Interviewer: The target is ubiquitin ligase sinat5, from Gammaproteobacteria.

Target sequence: MAYQITCPSCQQEGLDPRFATTTCVHCAKQFNLVAYCPTCHAELERLQACGAVDYFCNSCNSMISKRQAEYKLTPV

Starting binder: SNSSFMTFRELVELIERIAKEGGGKSPKDVIYKLFSPLADDDPEFLEELAKAETVEDMVEVIEKNPEAQEKIRIILQNPKLIEKFIKMVRKFVS

A model of the two together, with the target as the first chain:
């Protein structure tokens, strides 16, 4: 099952969190996506530049999955 | 046949050694902490992993899970990711 984030523009699940810049499959609006640690709220390192595996929190020294991360979306 | 810097089982052996040297966590607890996120939206995977009696039983659960294996394969091909994984282990057991 592919995990998708709710688009803040059209309110449908359509954003792929694997990418730092992601486009909603429903409304085509583009967002910059930053991921944060759910425990300490530090910005997460994206593992692998394109098509990220998951995230790493350098503060907690922990791998954070795409489902666990907290996301901030800003329009491009 | 691939360009991995170590095998999954070699990684598990290293994790077991670090856990035993640290003394604060059992090897099973460390392996659960490290590998459960790799297929964390699969409740059957999480249940099987949690109820496994030995490290070998846990390894077999992880080896059968395609999503976990794909992520492990990517990690093992990248020495920087291996280093981060080991750092996570050392922090967790200290």
């Amino acid at each position: 099952m592919a995990y998708q984030i709710t688009c803040p523009s059209c309110q449908q699940e359509g954003l792929d969190p694997r990418f730092a810049t992601t486009t909603c499959v429903h409304c085509a609006k583009q967002f910059n996506l930053v991921a944060y640690c759910p425990t300490c709220h530090a910005e997460l390192e994206r593992l692998q530049a394109c098509g990220a595996v998951d995230y790493f929190c350098n503060s907690c020294n922990s791998m954070i999955s795409k489902r666990q991360a907290e996301y901030k979306l800003t329009p491009v | 046949s691939n360009s991995s810097f170590m095998t999954f089982r070699e990684l598990v052996e290293l994790i077991e050694r670090i856990a035993k040297e640290g003394g604060g966590k059992s090897p099973k607890d460390v392996i659960y902490k490290l590998f459960s996120p790799l297929a964390d939206d699969d409740p059957e995977f999480l249940e099987e992993l949690a109820k496994a009696e030995t490290v070998e039983d846990m390894v077999e659960v992880i080896e059968k899970n395609p999503e976990a294996q794909e992520k492990i394969r990517i990690i093992l091909q990248n020495p920087k990711l291996i280093e981060k994984f080991i750092k996570m282990v050392r922090k967790f057991v200290s």

Designer: Every structure and every change in binding here is a computed prediction, not a measurement.

Interviewer: Does mutating the binder's lysine 84 to alanine weaken binding?

Designer: Yes, it is predicted to. From helix 6, Lys84 forms a salt bridge with the target's Glu45, hydrogen-bonds to Asn58 and lies against Leu47 and Phe56. Alanine has neither the charge nor the reach for this, and the variant has no reliable docked position.

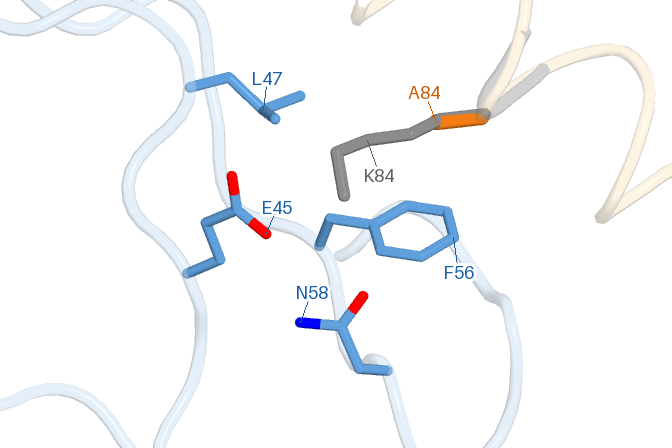
Lysine 84 to alanine near Glu45, Leu47, Phe56 and Asn58, with the old side chain gray, the new one orange and target residues blue. In every panel, a dashed line is a polar contact in that particular model; a bond that most other predictions lack is treated as absent in the text.

Interviewer: With isoleucine 15 to valine and leucine 76 to lysine, how would the binder fare?

Designer: Likely better, so this becomes the running best. Neither position, in helices 1 and 5, touches the target steadily before or after. The binder's Asp40 trades a hydrogen bond to the target's Ser65 for a salt bridge and other contacts with Lys66, but how either mutation helps is unclear.

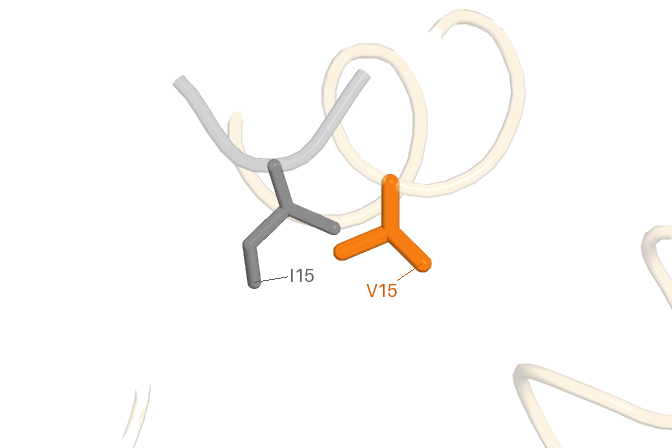
Isoleucine 15 to valine, with no target residue close enough to draw.

Interviewer: Does a variant with aspartate 40 to histidine and leucine 81 to arginine hold on as well?

Designer: No, its predicted hold is far weaker, with no dependable placement. The binder's loop residue Asp40 pairs with the target's Lys66 and Arg67, while Leu81 in helix 6 rests on the target's Leu47. Removing an acid beside positive residues could hurt, as could putting charge against a hydrocarbon side chain.

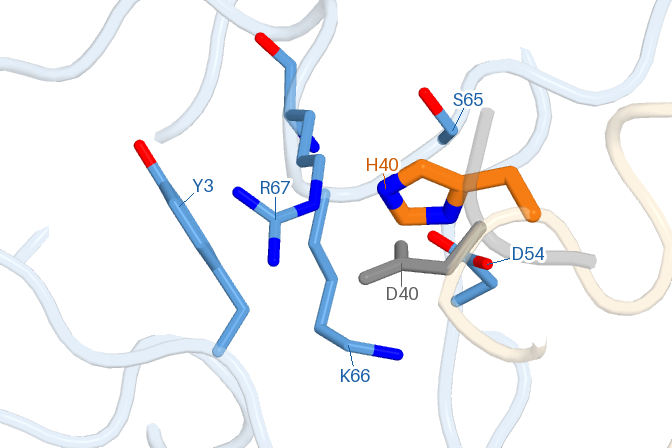
Aspartate 40 to histidine near the target's Asp54, Ser65, Lys66 and Arg67.

Interviewer: Tell me whether isoleucine 74 to histidine with lysine 80 to arginine leaves binding better or worse.

Designer: Far worse, by prediction, and the docking becomes uncertain. Ile74 in the binder's helix 5 sits against the target's Ala52, whereas Lys80 has no stable contact. A polar ring may suit that spot poorly, though the mutations aren't separated.

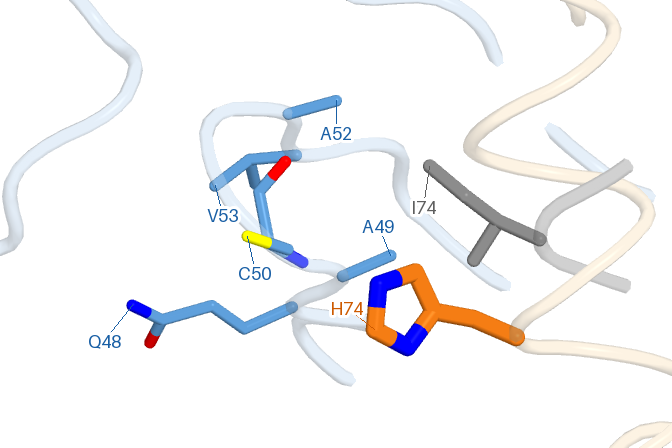
Isoleucine 74 to histidine near the target's Gln48, Ala49, Ala52 and Val53.

Interviewer: Do proline 37 to isoleucine and methionine 88 to threonine improve affinity?

Designer: Yes, predicted affinity rises greatly, and both carry forward. The binder shifts, and in helix 2 Ile37 covers the target's Met63, Ile64 and Ser65, where proline reached only Met63. In helix 6, Thr88 keeps methionine's contacts with Ser62 and Met63, and adds hydrogen bonds to the target's backbone at Asn61 and Met63. Broader packing and new polar bonds could both contribute.

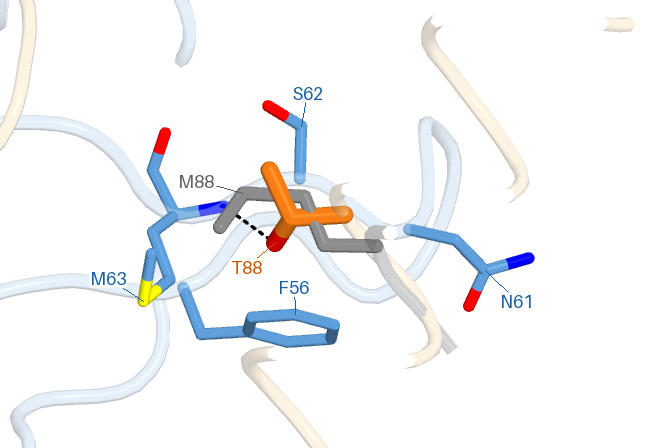
Methionine 88 to threonine beside the target's Asn61, Ser62 and Met63.

Interviewer: Would leucine 81 to phenylalanine with phenylalanine 85 to leucine be a step backward?

Designer: Yes, modelled binding worsens. The binder's Leu81 now touches the target's Ala49, and phenylalanine extends that to Leu47 and Met63. Nearby, position 85 only grazes Met63 either way, and the binder's Lys71 loses the target's Ala52. Wider contact at 81 doesn't ensure a better design.

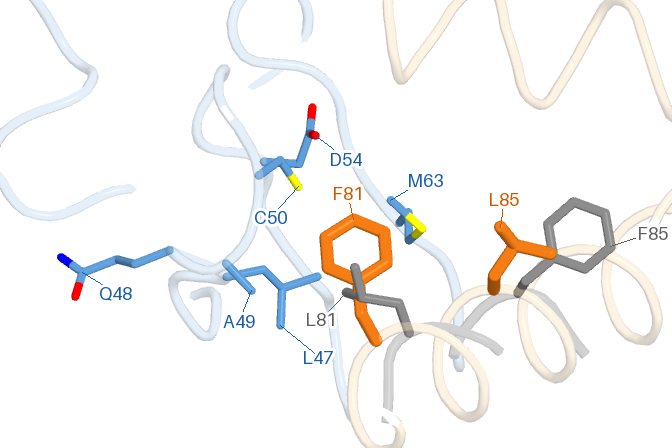
Leucine 81 to phenylalanine and phenylalanine 85 to leucine near the target's Leu47, Ala49 and Met63.

Interviewer: Do isoleucine 37 to glutamate and threonine 88 to histidine weaken binding?

Designer: Yes, in the prediction. The binder moves, and Glu37 merely brushes the target's Asp54, Ser65 and Gln68, giving up isoleucine's packing. His88 still hydrogen-bonds to the backbone of Met63 but loses the bond to Asn61. An acid near Asp54 may be unwelcome, though either mutation could be responsible.

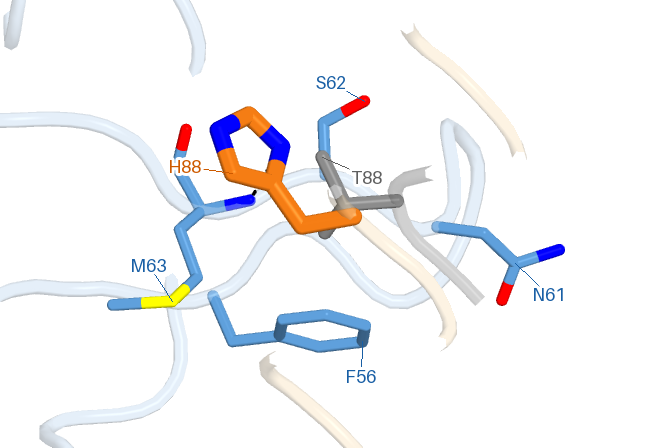
Threonine 88 to histidine beside the target's Asn61, Ser62 and Met63.

Interviewer: Were the binder to carry glutamate 70 to glycine, how would it fare?

Designer: Likely better, making this the running best. Neither residue at this helix 5 position contacts the target steadily. The binder shifts, and its Asp40 leaves the target's Ser65 to settle against Lys66 and bond to its backbone, despite approaching negatively charged Asp54. The benefit seems indirect.

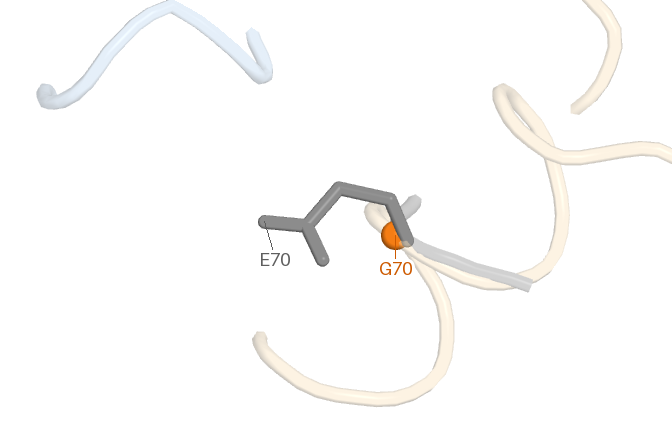
Glutamate 70 to glycine, with no target residue close enough to draw.

Interviewer: With glutamate 53 to lysine and leucine 81 to asparagine, does it hold on as well?

Designer: No, it is expected to hold far less well. The binder's loop position 53 stays clear of the target. Asn81 meets the target's Leu47 as Leu81 does, but an amide is probably a poorer partner for it. The binder's Asp42 also loses its salt bridge to the target's Arg67.

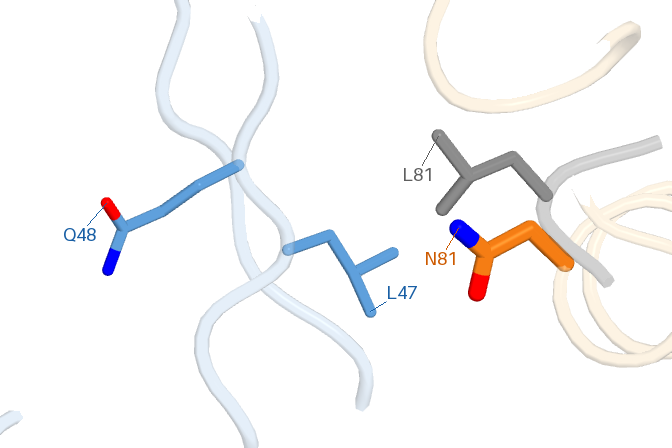
Leucine 81 to asparagine beside the target's Leu47 and Gln48.

Interviewer: Does lysine 71 to histidine leave binding better or worse than the running best?

Designer: Worse, as computed. From helix 5, Lys71 lies against the target's Val53 and Asp54 and forms a salt bridge with the latter. Histidine stays on Asp54 but substitutes a hydrogen bond and loses Val53. Those losses apparently outweigh relieving the repulsion from the target's nearby Lys66.

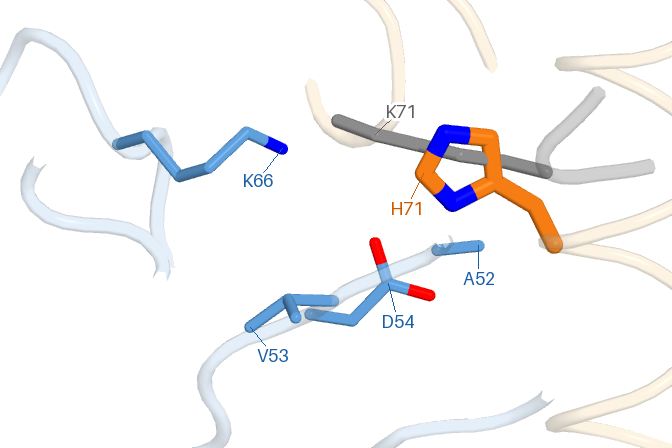
Lysine 71 to histidine near the target's Val53, Asp54 and Lys66.

Interviewer: Does leucine 81 to asparagine alone improve affinity?

Designer: No, predicted affinity drops. Asn81 only skims the target's Leu47, and the binder's Asp42 again loses Arg67. This supports a hydrophobic residue at 81. The drop is smaller than with glutamate 53 to lysine included, suggesting that mutation has its own cost.

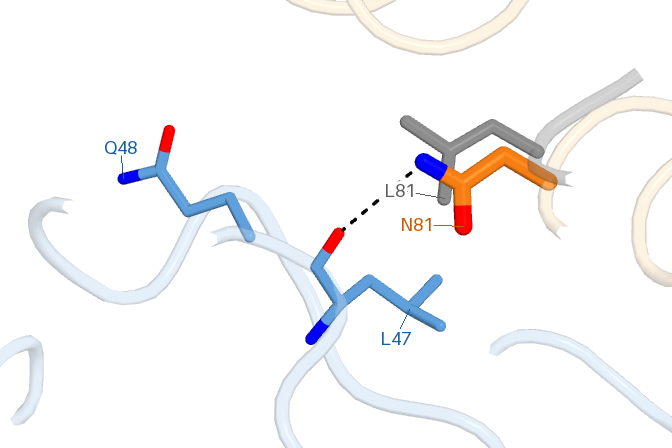
Leucine 81 to asparagine on its own, beside the target's Leu47 and Gln48.

Interviewer: Would leucine 81 to phenylalanine with threonine 88 to arginine be a step backward?

Designer: Yes, a large one in the model. Phe81 reaches beyond the target's Leu47 to Phe56 and Met63, but Arg88 keeps none of threonine's contacts. The binder shifts, and its Lys84 loses the salt bridge to Glu45. Either bulky replacement might be displacing helix 6.

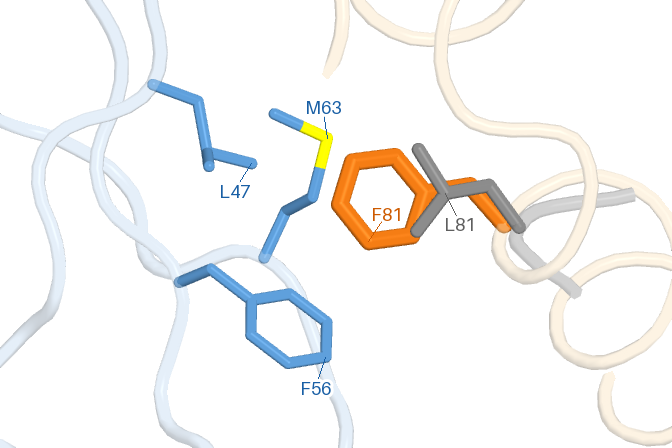
Leucine 81 to phenylalanine near the target's Leu47, Phe56 and Met63.

Interviewer: Does isoleucine 74 to valine weaken binding?

Designer: Yes, sharply, according to the prediction. In the running best, Ile74 rests on the target's Gln48. Valine meets Ala49 and Ala52 instead, and the binder's Asp40 loses its packing and backbone bond with Lys66. Valine is just one carbon smaller, so exact shape appears to matter here.

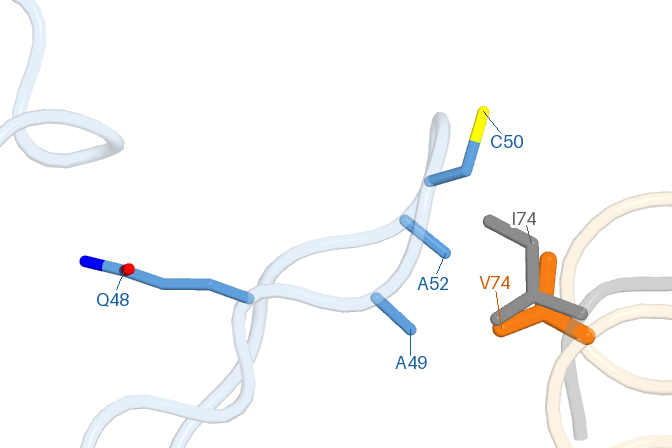
Isoleucine 74 to valine near the target's Gln48, Ala49 and Ala52.

Interviewer: How would the binder fare with alanine 50 to arginine and lysine 71 to histidine?

Designer: Likely far worse. His71 again replaces the salt bridge to the target's Asp54 with a hydrogen bond. Position 50, in the binder's helix 3, has no steady contact as either residue. The result is worse than with His71 alone, so arginine seems to add a penalty the contacts don't explain.

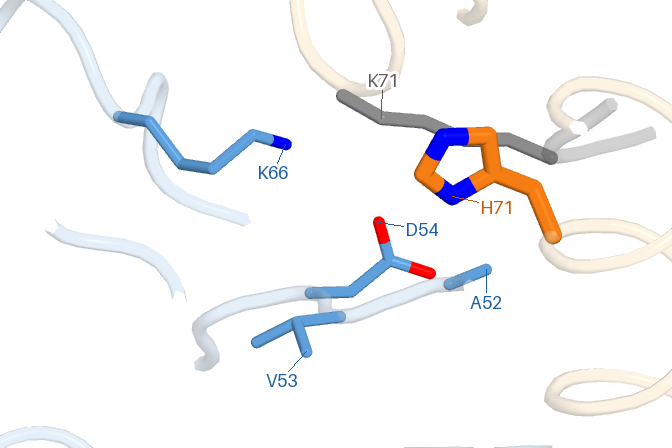
Lysine 71 to histidine near the target's Ala52, Asp54 and Lys66.

Interviewer: Does a variant with leucine 38 to methionine and glutamate 67 to aspartate hold on as well?

Designer: No, its computed hold is weaker. In helix 2, Met38 settles onto the target's Met63, which leucine hardly reaches. But in helix 5, Asp67 loses glutamate's salt bridge to the target's Lys66, plausibly because it is shorter. Several binder contacts with the target's Arg67 also disappear.

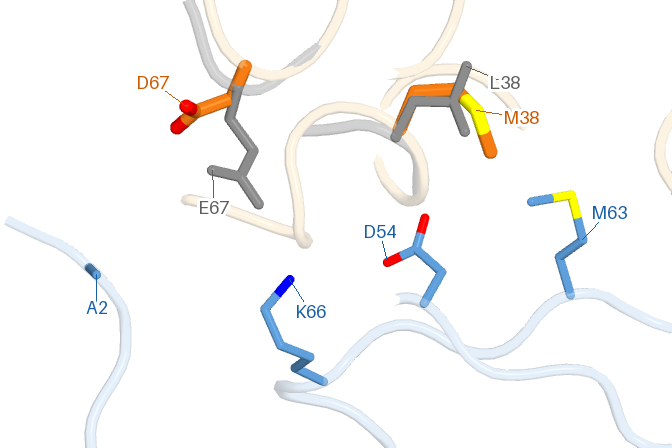
Leucine 38 to methionine and glutamate 67 to aspartate near the target's Met63 and Lys66.

Interviewer: Tell me whether threonine 88 to phenylalanine leaves binding better or worse.

Designer: Far worse, the prediction says. Phe88 still lies against the target's Ser62 and Met63, but the hydrogen bond to Met63's backbone goes, as do contacts with Arg67 elsewhere. This strand seems to prefer a compact partner that can hydrogen-bond.

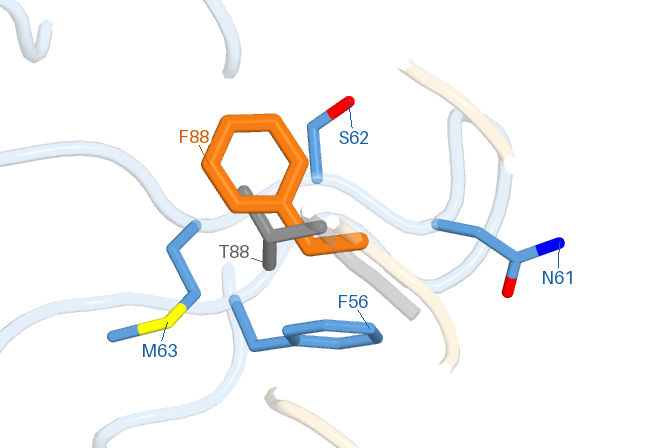
Threonine 88 to phenylalanine near the target's Phe56, Ser62 and Met63.

Interviewer: Does aspartate 41 to glycine improve affinity?

Designer: No, predicted affinity falls steeply, and no convincing docked position remains. The binder's Asp41 hydrogen-bonds to the target's Ser65 and nestles against Arg67 and Gln68. Glycine removes that side chain and may also loosen the loop.

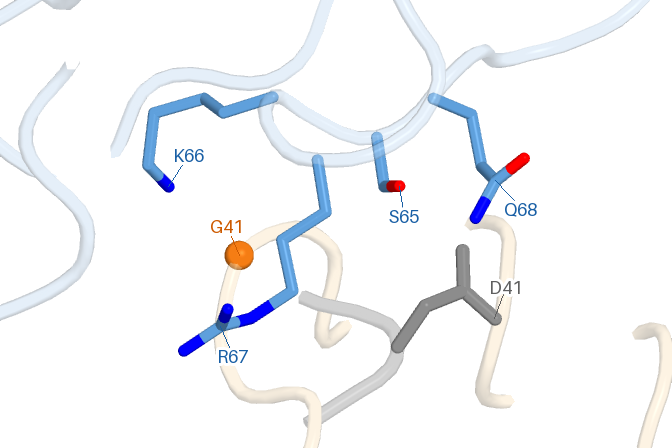
Aspartate 41 to glycine near the target's Ser65, Arg67 and Gln68.

Interviewer: Would aspartate 41 to asparagine be a step backward?

Designer: No, the prediction is more like standing still, and the running best keeps aspartate. Asn41 preserves the bond to the target's Ser65 and the packing with Arg67 and Gln68. Taken with the glycine result, this suggests shape and hydrogen bonding matter more here than charge.

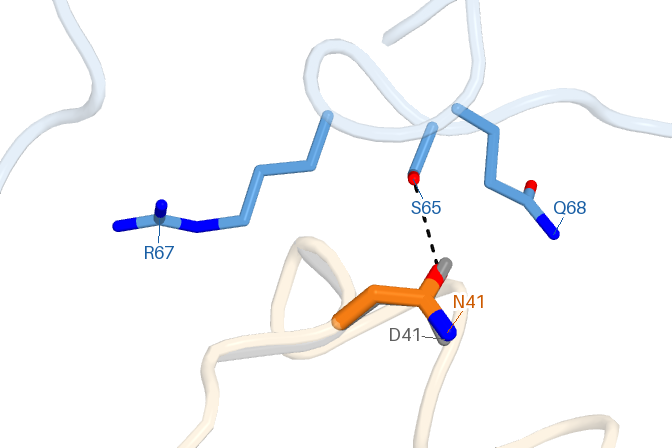
Aspartate 41 to asparagine beside the target's Ser65, Arg67 and Gln68.

Interviewer: Which design is best overall?

Designer: The one combining isoleucine 15 to valine, proline 37 to isoleucine, glutamate 70 to glycine, leucine 76 to lysine and methionine 88 to threonine. It is predicted to bind far better than the start, with a confidently modelled interface.

Final sequence: SNSSFMTFRELVELVERIAKEGGGKSPKDVIYKLFSILADDDPEFLEELAKAETVEDMVEVIEKNPEAQGKIRIIKQNPKLIEKFIKTVRKFVS

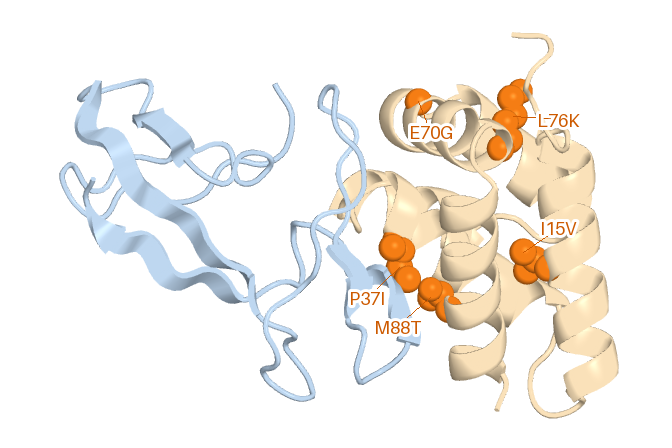
The final complex, target pale blue and binder pale orange, with side chains that differ from the start as orange spheres.

Interviewer: What does this target want from a binder?

Designer: The predictions favor long, charged side chains reaching opposite charges: the binder's Lys84 to the target's Glu45, Lys71 to Asp54 and probably Glu67 to Lys66. They favor a polar binder loop along the target's Ser65 to Gln68, with acids at 40 and 42 facing Lys66 and Arg67, and aspartate or asparagine at 41.

For packing, they favor the binder's Ile74 on the target's Gln48, Leu81 on Leu47, and Ile37 on Met63 and Ser65, with compact Thr88 bonding to Met63's backbone. The evidence for positions 37, 40 and 67 comes from paired mutations, and that for 42 from contacts alone.

They argue against trimming binder side chains at 41, 74 or 84, histidine at 71, a polar residue at 81 and a large ring at 88. Extra contacts alone guarantee nothing, and positions away from the interface can move predicted binding either way.